The difficulty with this site is that it asks for two kinds of chemistry at once. The target is a Centromere protein J C-terminal domain-containing protein from Pseudomonas, and the face in question is built from short strands joined by loops. Part of it is greasy (V3, A4, I11, L13, V19, A25, V26, V36), and that part wants nonpolar side chains laid against it. The rest is polar or charged (Q23, Q34, H35, R39, D37, D52), with loops where backbone groups may also need hydrogen-bonding partners. A binder that is all grease or all charge would serve only half of it.

Target sequence: MGVAKNPDGSISLSDGSLVNPGQTAVTRPDGIIQHVDGRVEHPDGRIVWPDDTVEYPDGRIVWADGTEQLADGSIKYPDGLAYDAQGNLQEL

The binder was a 65-residue minibinder that met the target mainly through its second and third helices. On helix 2, L23 and V24 lay by V3, and F31 sat among V19, Q23, T24, A25, V26 and V36. On helix 3, M46, K49 and M50 sat near P50 and D51, P54 touched V36, and I57 covered V26 and Q34. Near the C-terminus, the backbone of N64 hydrogen-bonded to S14.

Starting binder sequence: PEELIKKLKEVLEEVKRKSKSKLVIEAAENFYEEFEKGAEKSSREMAEKMYKGPKNILKNMLKNQ

Computed backbone of the complex, before any changes:
Amino acid sequence: MGVAKNPDGSISLSDGSLVNPGQTAVTRPDGIIQHVDGRVEHPDGRIVWPDDTVEYPDGRIVWADGTEQLADGSIKYPDGLAYDAQGNLQEL
Amino acid sequence: PEELIKKLKEVLEEVKRKSKSKLVIEAAENFYEEFEKGAEKSSREMAEKMYKGPKNILKNMLKNQ
Repeated sequence: MGVAKNPDGSISLSDGSLVNPGQTAVTRPDGIIQHVDGRVEHPDGRIVWPDDTVEYPDGRIVWADGTEQLADGSIKYPDGLAYDAQGNLQEL
Repeated sequence: PEELIKKLKEVLEEVKRKSKSKLVIEAAENFYEEFEKGAEKSSREMAEKMYKGPKNILKNMLKNQ
């Protein structure tokens, strides 16, 4: 299977990878999507950014330093401080 | 970020020299242009982290043509 342009404008590569019509990303046969901006989308819905920030499909975000923002907007810092979705400090 | 943009341009030129596929060459040019746009908005450190993605994309397209 060689290189071919599909009717929707995507391009199939010989290993089965697919270049999207906008030519900003390539989907690998294993389902991983590599973007030109360096982010990587995984089949389970995670998005990993070049700085190692991870976005989860449920809306949770985890930064490289360990800071976590939950889907409701609450934040936990790596030092143990936590804030609810309204920005109020939470004990424990 | 201009250093990383220049580095990817060198990879693009390699693709243009070695590829027998007009589709691969066209796609490589578009990937380069999109990287250039994003990297111009980025710090050098971030552009360096971004660079591995499009570099690997271009090299793999050349390999899988």

Structures and binding effects alike are computed here, so plausible as they look, they are predictions and not measurements. Each mutant below was compared with the template, meaning the best design up to that point.

The first mutant carried one change, P to N at position 54 on helix 3. It was a predicted gain over the starting design. P54 had only touched target V36. N54 kept that contact, and its side chain also hydrogen-bonded to the V36 backbone, which proline's side chain cannot do. K49 picked up a salt bridge with target D52 as well. The added polar contacts probably explain the gain, and N54 went into the template.

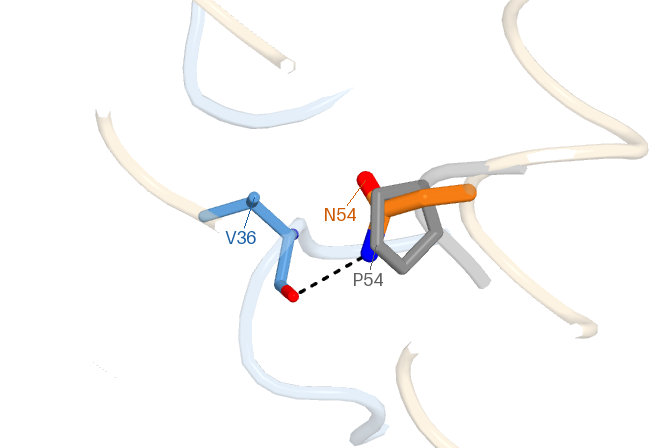
P to N at position 54, with the old side chain in gray, the new one in orange and target V36 in blue. Each close-up shows one of several predicted models, with close polar atoms joined by dashes; the text goes by what most predictions agree on, which may be fewer bonds.

The next mutant combined S to N at position 21, N to D at position 30 and N to A at position 54. Predicted binding was reduced, so the template stayed put. N21 gained contact with target V3, but D30 lost N30's contact with Q23, and A54 lost both the hydrogen bond and the packing at V36. Alanine is too small and nonpolar to replace asparagine there, which may be part of the reason, though the three changes can't be separated.

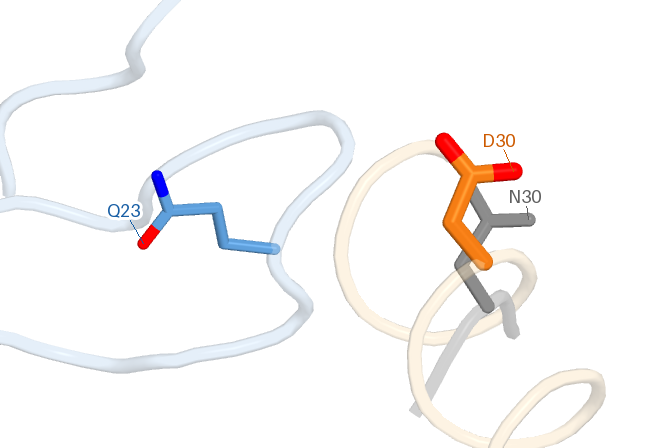
N to D at position 30, shown with target Q23.

Then came F to L at position 31 together with M to F at position 61. The calculation disfavored this pair by a large margin, and the template was kept. F31 had filled the greasy patch around V19, A25, V26 and V36, while M61 sat at the edge of L13 and V19. The mutant could not be placed reliably on the target, so there are no new contacts to read. Leucine is smaller than phenylalanine and not aromatic, which may have left that patch poorly filled, but this pair alone doesn't say which change did the harm.

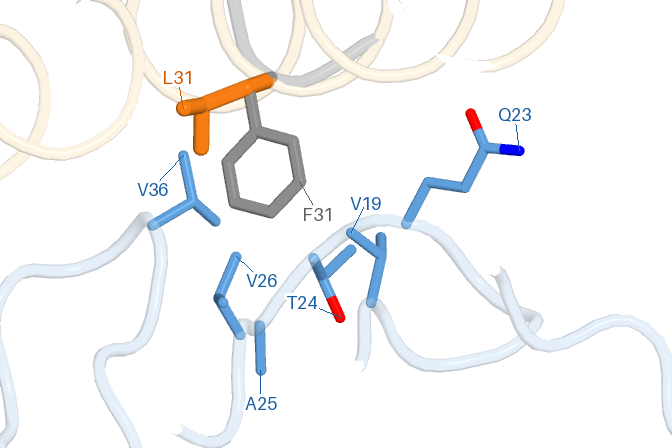
F to L at position 31, laid onto the earlier design's pose, with target V19, Q23, T24, A25, V26 and V36.

A single change followed, M to K at position 50 on helix 3. It was predicted to be severely damaging, and M50 stayed. The contacts don't explain it: M50 had rested against target D37, and so did K50. Opposite charges might even have been expected to help. It is a useful reminder that a plausible charge pair on paper guarantees nothing.

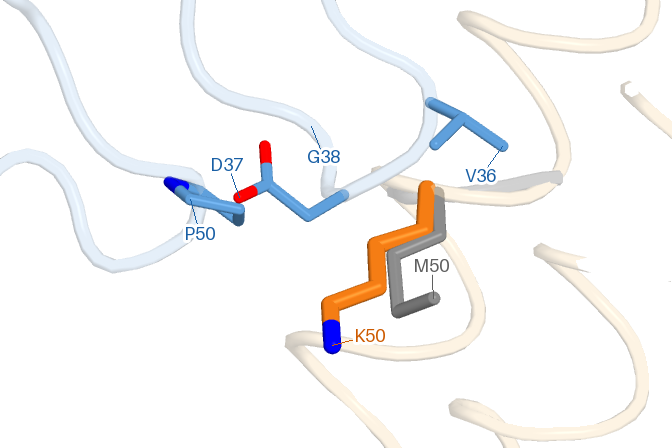
M to K at position 50, shown with target V36, D37, G38 and P50.

The next mutant changed K to E at position 22, L to K at position 23 and A to R at position 27, all on helix 2. It scored far below the template and was dropped. K22 had no lasting contact with the target and A27 only grazed I11 and Q23, but L23 was packed against V3, A4, K5 and I11. No trustworthy pose came back. Putting a charged lysine where leucine met a largely nonpolar surface, with target K5 close by, is a likely contributor, though not one this mutant isolates.

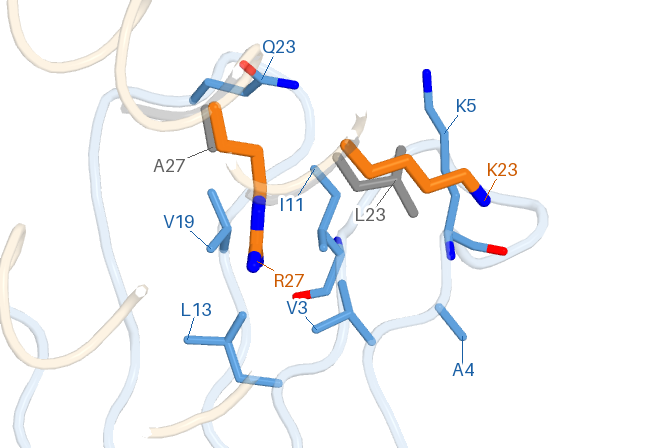
L to K at position 23 and A to R at position 27, laid onto the earlier design's pose, with target V3, A4, K5, I11, L13, V19 and Q23.

V to I at position 24 was tried alone. Predicted binding was unchanged, and V24 was retained. Both side chains packed against target V3. Isoleucine is only slightly larger and just as nonpolar, so a neutral result fits.

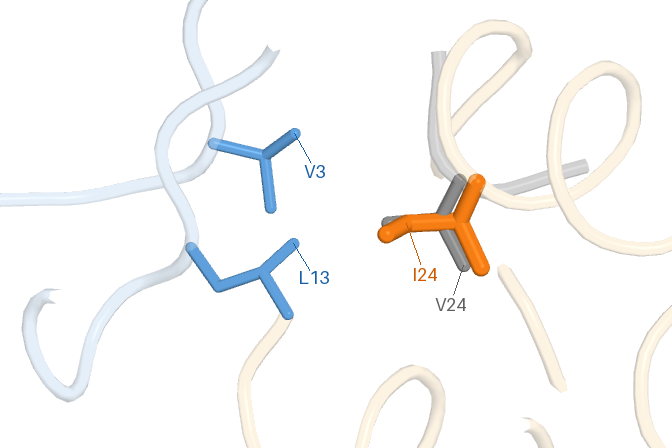
V to I at position 24, shown with target V3 and L13.

Next was I to M at position 57 on helix 3. This one came out as a predicted loss, and I57 stayed. Oddly, M57 touched more of the target than I57 had, reaching V26 and V36 as well as Q34. Elsewhere, F31 lost its contact with A25 and N56 lost a hydrogen bond to Q34. The contacts don't settle why the trade was unfavorable.

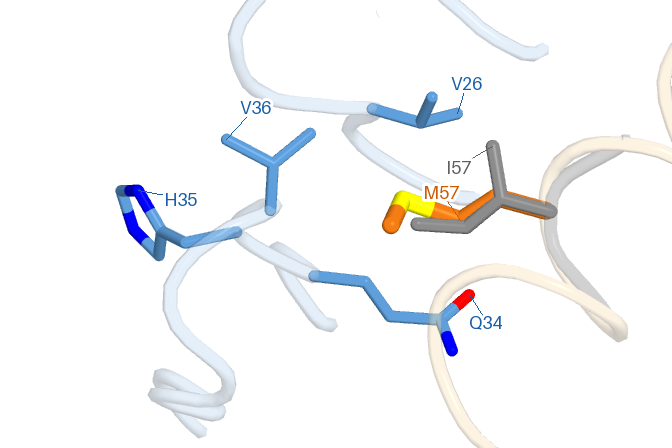
I to M at position 57, shown with target V26, Q34, H35 and V36.

S to L at position 21, in the loop before helix 2, was predicted to be tolerated, with no real change in binding, so the template was not updated. S21 had only grazed target V3, whereas L21 packed against it. One extra nonpolar contact at this edge apparently counted for little.

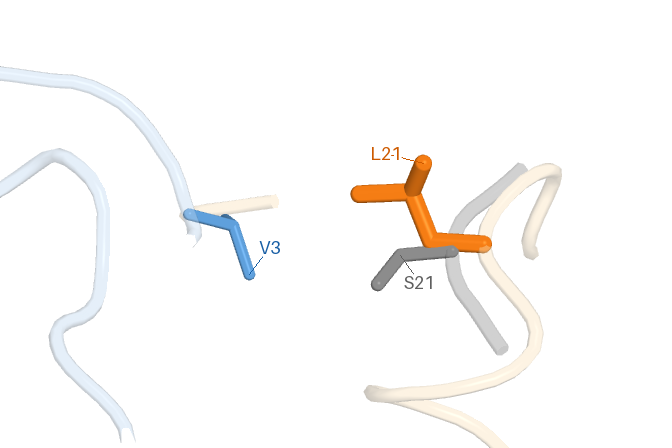
S to L at position 21, shown with target V3.

The mutant after that paired K to E at position 49 with M to Q at position 50, neighbors on helix 3. It scored above the template and replaced it. E49 still packed on target P50, but K49's salt bridge with D52 and its hydrogen bond to the P50 backbone were gone, as expected when a negative side chain faces a negative residue. Q50 stayed against D37 and added a side-chain hydrogen bond to the D37 backbone, which methionine could not make. That bond may have outweighed the losses at 49, though the pair was only tested together.

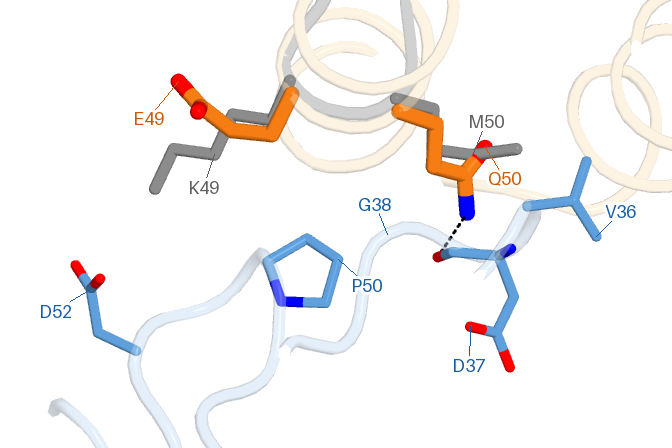
M to Q at position 50 and K to E at position 49, shown with target V36, D37, G38, P50 and D52.

On that template, the next mutant made three changes: M to I at position 46, E to K at position 49 and G to Q at position 53. It was predicted to be advantageous, and all three were carried forward. I46 packed on P50 and now D51 too. K49 recovered the salt bridge with D52 and the hydrogen bond to the P50 backbone. Glycine at 53 had no side chain to offer and merely brushed Q34, while Q53 packed on Q34 and G38 and hydrogen-bonded to the backbones of H35, G38 and R39. The new polar contacts are a reasonable explanation, but credit can't be divided among the three.

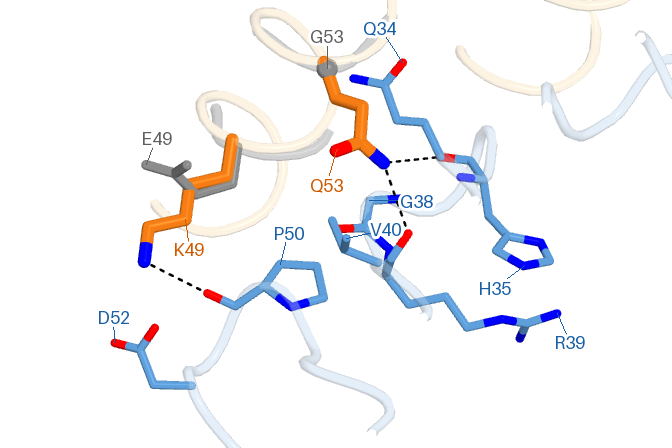
G to Q at position 53 and E to K at position 49, shown with target Q34, H35, G38, R39, V40, P50 and D52.

Then V to M at position 24, F to Y at position 35 and M to V at position 61 were combined. Predicted binding was sharply reduced, and none was kept. In the template, V24 packed on target V3, F35 skimmed V36 and M61 packed on L13. The mutant gave no dependable pose, so the contacts can't say why. Valine's shorter side chain at 61 may fill the space by L13 less well, but that is only one candidate of three.

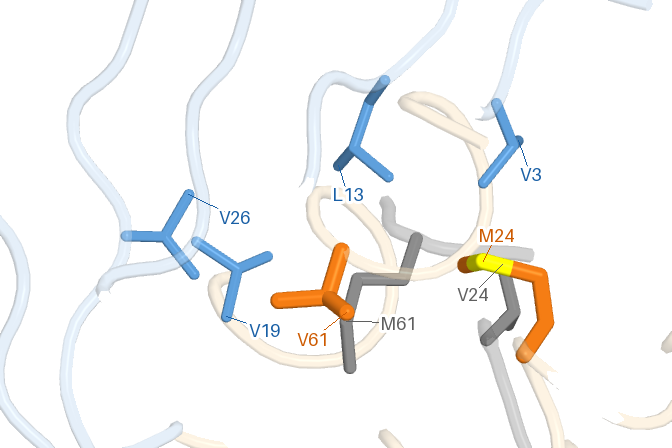
V to M at position 24 and M to V at position 61, laid onto the earlier design's pose, with target V3, L13, V19 and V26.

E to W at position 34 came with Q to L at position 50. The calculation disfavored the pair, and the template held. W34 covered T24 as well as V36, but L50 lost the hydrogen bond to the D37 backbone and was left with only glancing contacts. Leucine's side chain cannot hydrogen-bond, a likely part of the loss. N30's hydrogen bond to the G22 backbone and one of Q53's also disappeared, so tryptophan's share remains unclear.

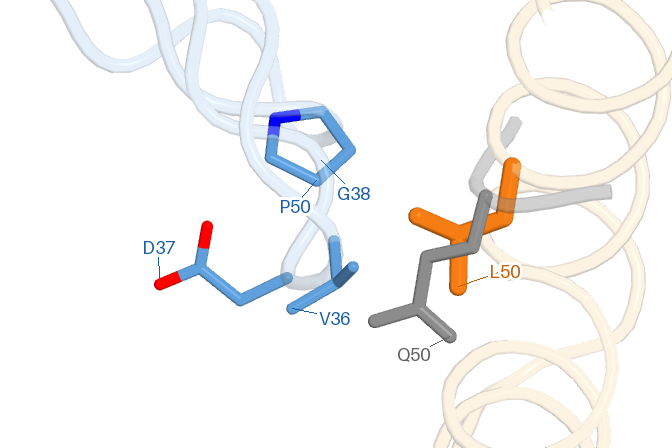
Q to L at position 50, shown with target V36, D37, G38 and P50.

E to A at position 26 on helix 2 left predicted binding about where it was, and E26 was kept. Both side chains only skimmed target Q23. With so little contact to begin with, removing the charge apparently cost nothing.

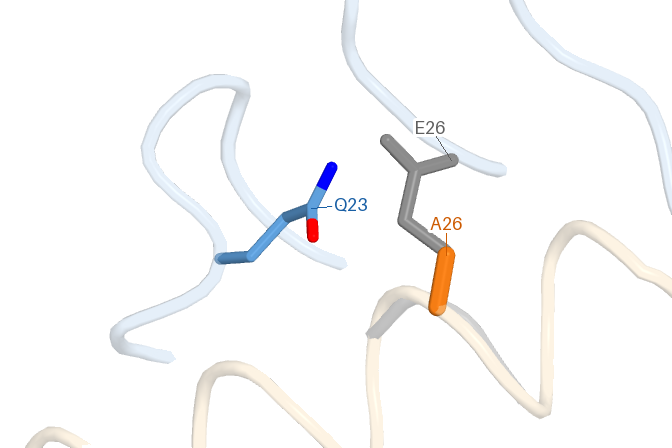
E to A at position 26, shown with target Q23.

L to M at position 23 was also tested alone. It scored level with the template, which kept L23. M23 still packed on target V3, A4 and K5 but gave up I11. Both side chains are nonpolar and similar in size, which probably explains why the swap was tolerated.

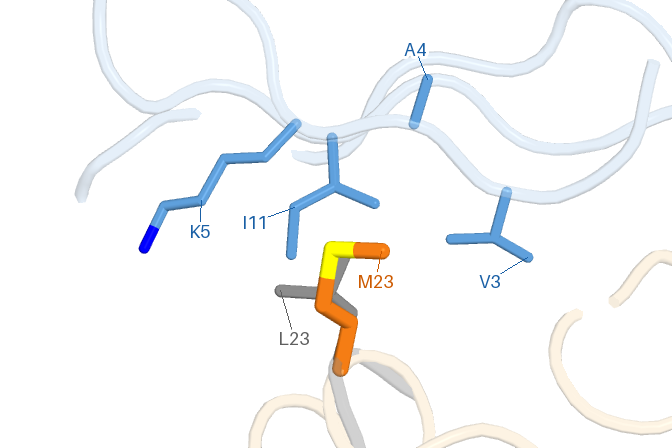
L to M at position 23, shown with target V3, A4, K5 and I11.

The next mutant joined L to D at position 23, E to Y at position 26 and A to V at position 27. It was a large predicted loss, and the template stood. L23 had packed on V3, A4, K5 and I11, while E26 and A27 made only light contacts. Again no reliable pose emerged. A small, charged aspartate is a poor match for the nonpolar surface that leucine covered, so D23 is a natural suspect, but the mutant doesn't prove it.

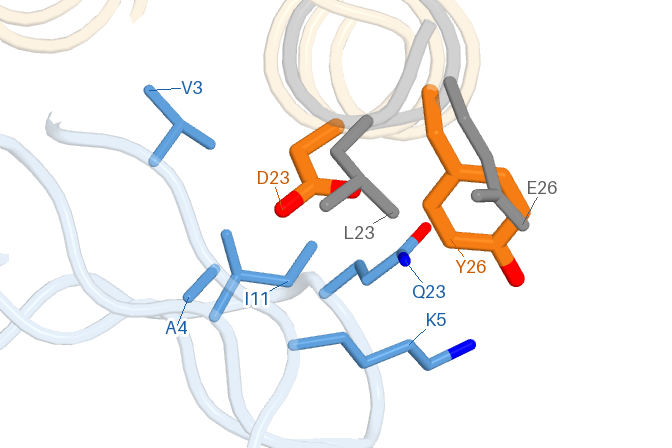
L to D at position 23 and E to Y at position 26, laid onto the earlier design's pose, with target V3, A4, K5, I11 and Q23.

E to D at position 26 made no predicted difference, and E26 remained. Like glutamate, the shorter aspartate just grazed target Q23, so this position seems to contribute little either way.

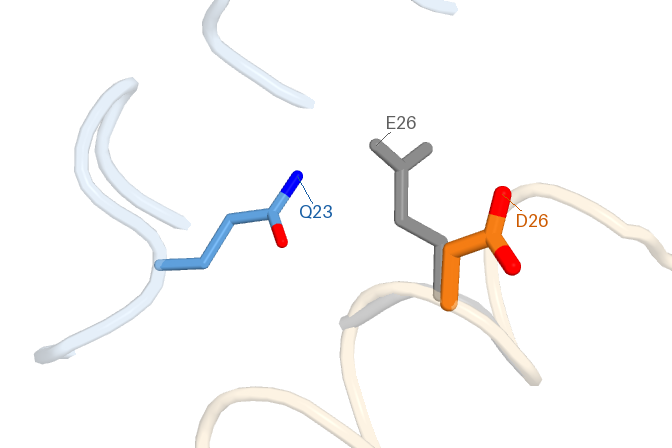
E to D at position 26, shown with target Q23.

E to K at position 40 was then combined with M to F at position 61. Predicted binding held steady, and the template did not change. Residue 40 had no lasting target contact with either side chain. F61 packed on V19 and V26 in addition to L13, while F31 lost its contact with V26, so one nonpolar contact may have offset the other. Since F61 was tolerated here, F31L looks the likelier culprit in the earlier F31L and M61F pair, although the templates differed.

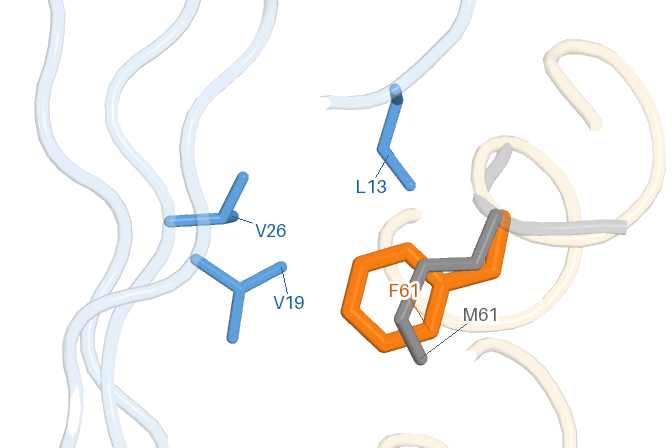
M to F at position 61, shown with target L13, V19 and V26.

N to T at position 56 on helix 3 was neutral by prediction, and N56 stayed. N56 had hydrogen-bonded to target Q34, whereas T56 only grazed it. Losing that bond without a penalty suggests it contributed little.

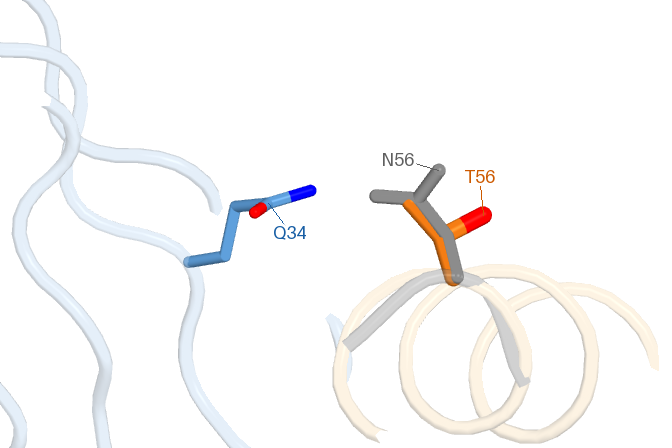
N to T at position 56, shown with target Q34.

That makes the overall best design the one carrying M46I, M50Q, G53Q and P54N, with K49 back to its original lysine. It is predicted to bind far better than the starting design, and its modelled interface is a confident one.

Final binder sequence: PEELIKKLKEVLEEVKRKSKSKLVIEAAENFYEEFEKGAEKSSREIAEKQYKQNKNILKNMLKNQ

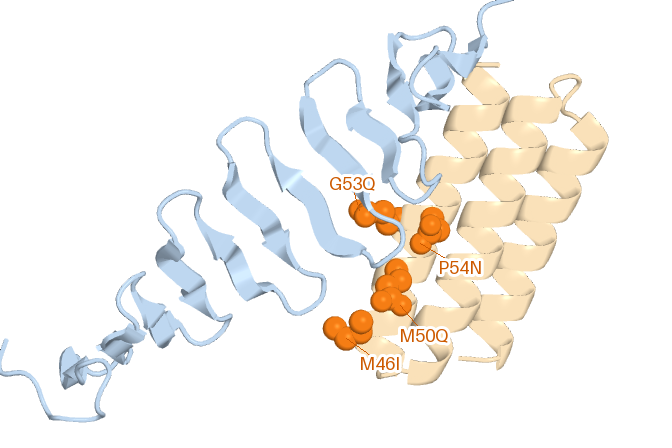
The whole final complex, with the target in pale blue, the binder in pale orange, and the side chains that differ from the start as orange spheres.

So what does this target want from a binder? On helix 2, the predictions favor nonpolar side chains against the greasy surface. Position 23 accepted leucine or methionine, and both mutants with a charge there failed badly, though in company. Position 24 took valine or isoleucine equally well; methionine is unproven. Position 31 should probably stay phenylalanine, which covers the patch from V19 to V36. N30 is worth keeping for its hydrogen bonds to the backbones of G22 and Q23, though aspartate was only tried alongside other changes.

On helix 3, the predictions favor polar side chains that can reach the target's backbone: asparagine at 54 for V36, glutamine at 50 for D37, and glutamine at 53 for H35, G38 and R39. Only the proline-to-asparagine gain was shown in isolation. Lysine at 50 is the clearest thing to avoid, and leucine there also looks poor. Lysine at 49 suits D52 and P50, but glutamate appeared in a winning pair, so that salt bridge is helpful at most, not essential. Isoleucine is favored over methionine at 57, and isoleucine at 46 came in with a gain. Position 61 accepted methionine or phenylalanine by L13, with valine doubtful. N64 bonds to S14 through its own backbone, so the helix end's placement matters there as well as its side chain.

Positions 21, 26 and 56 look permissive, and 40 probably is too, so they are better places to adjust other properties than to look for predicted affinity.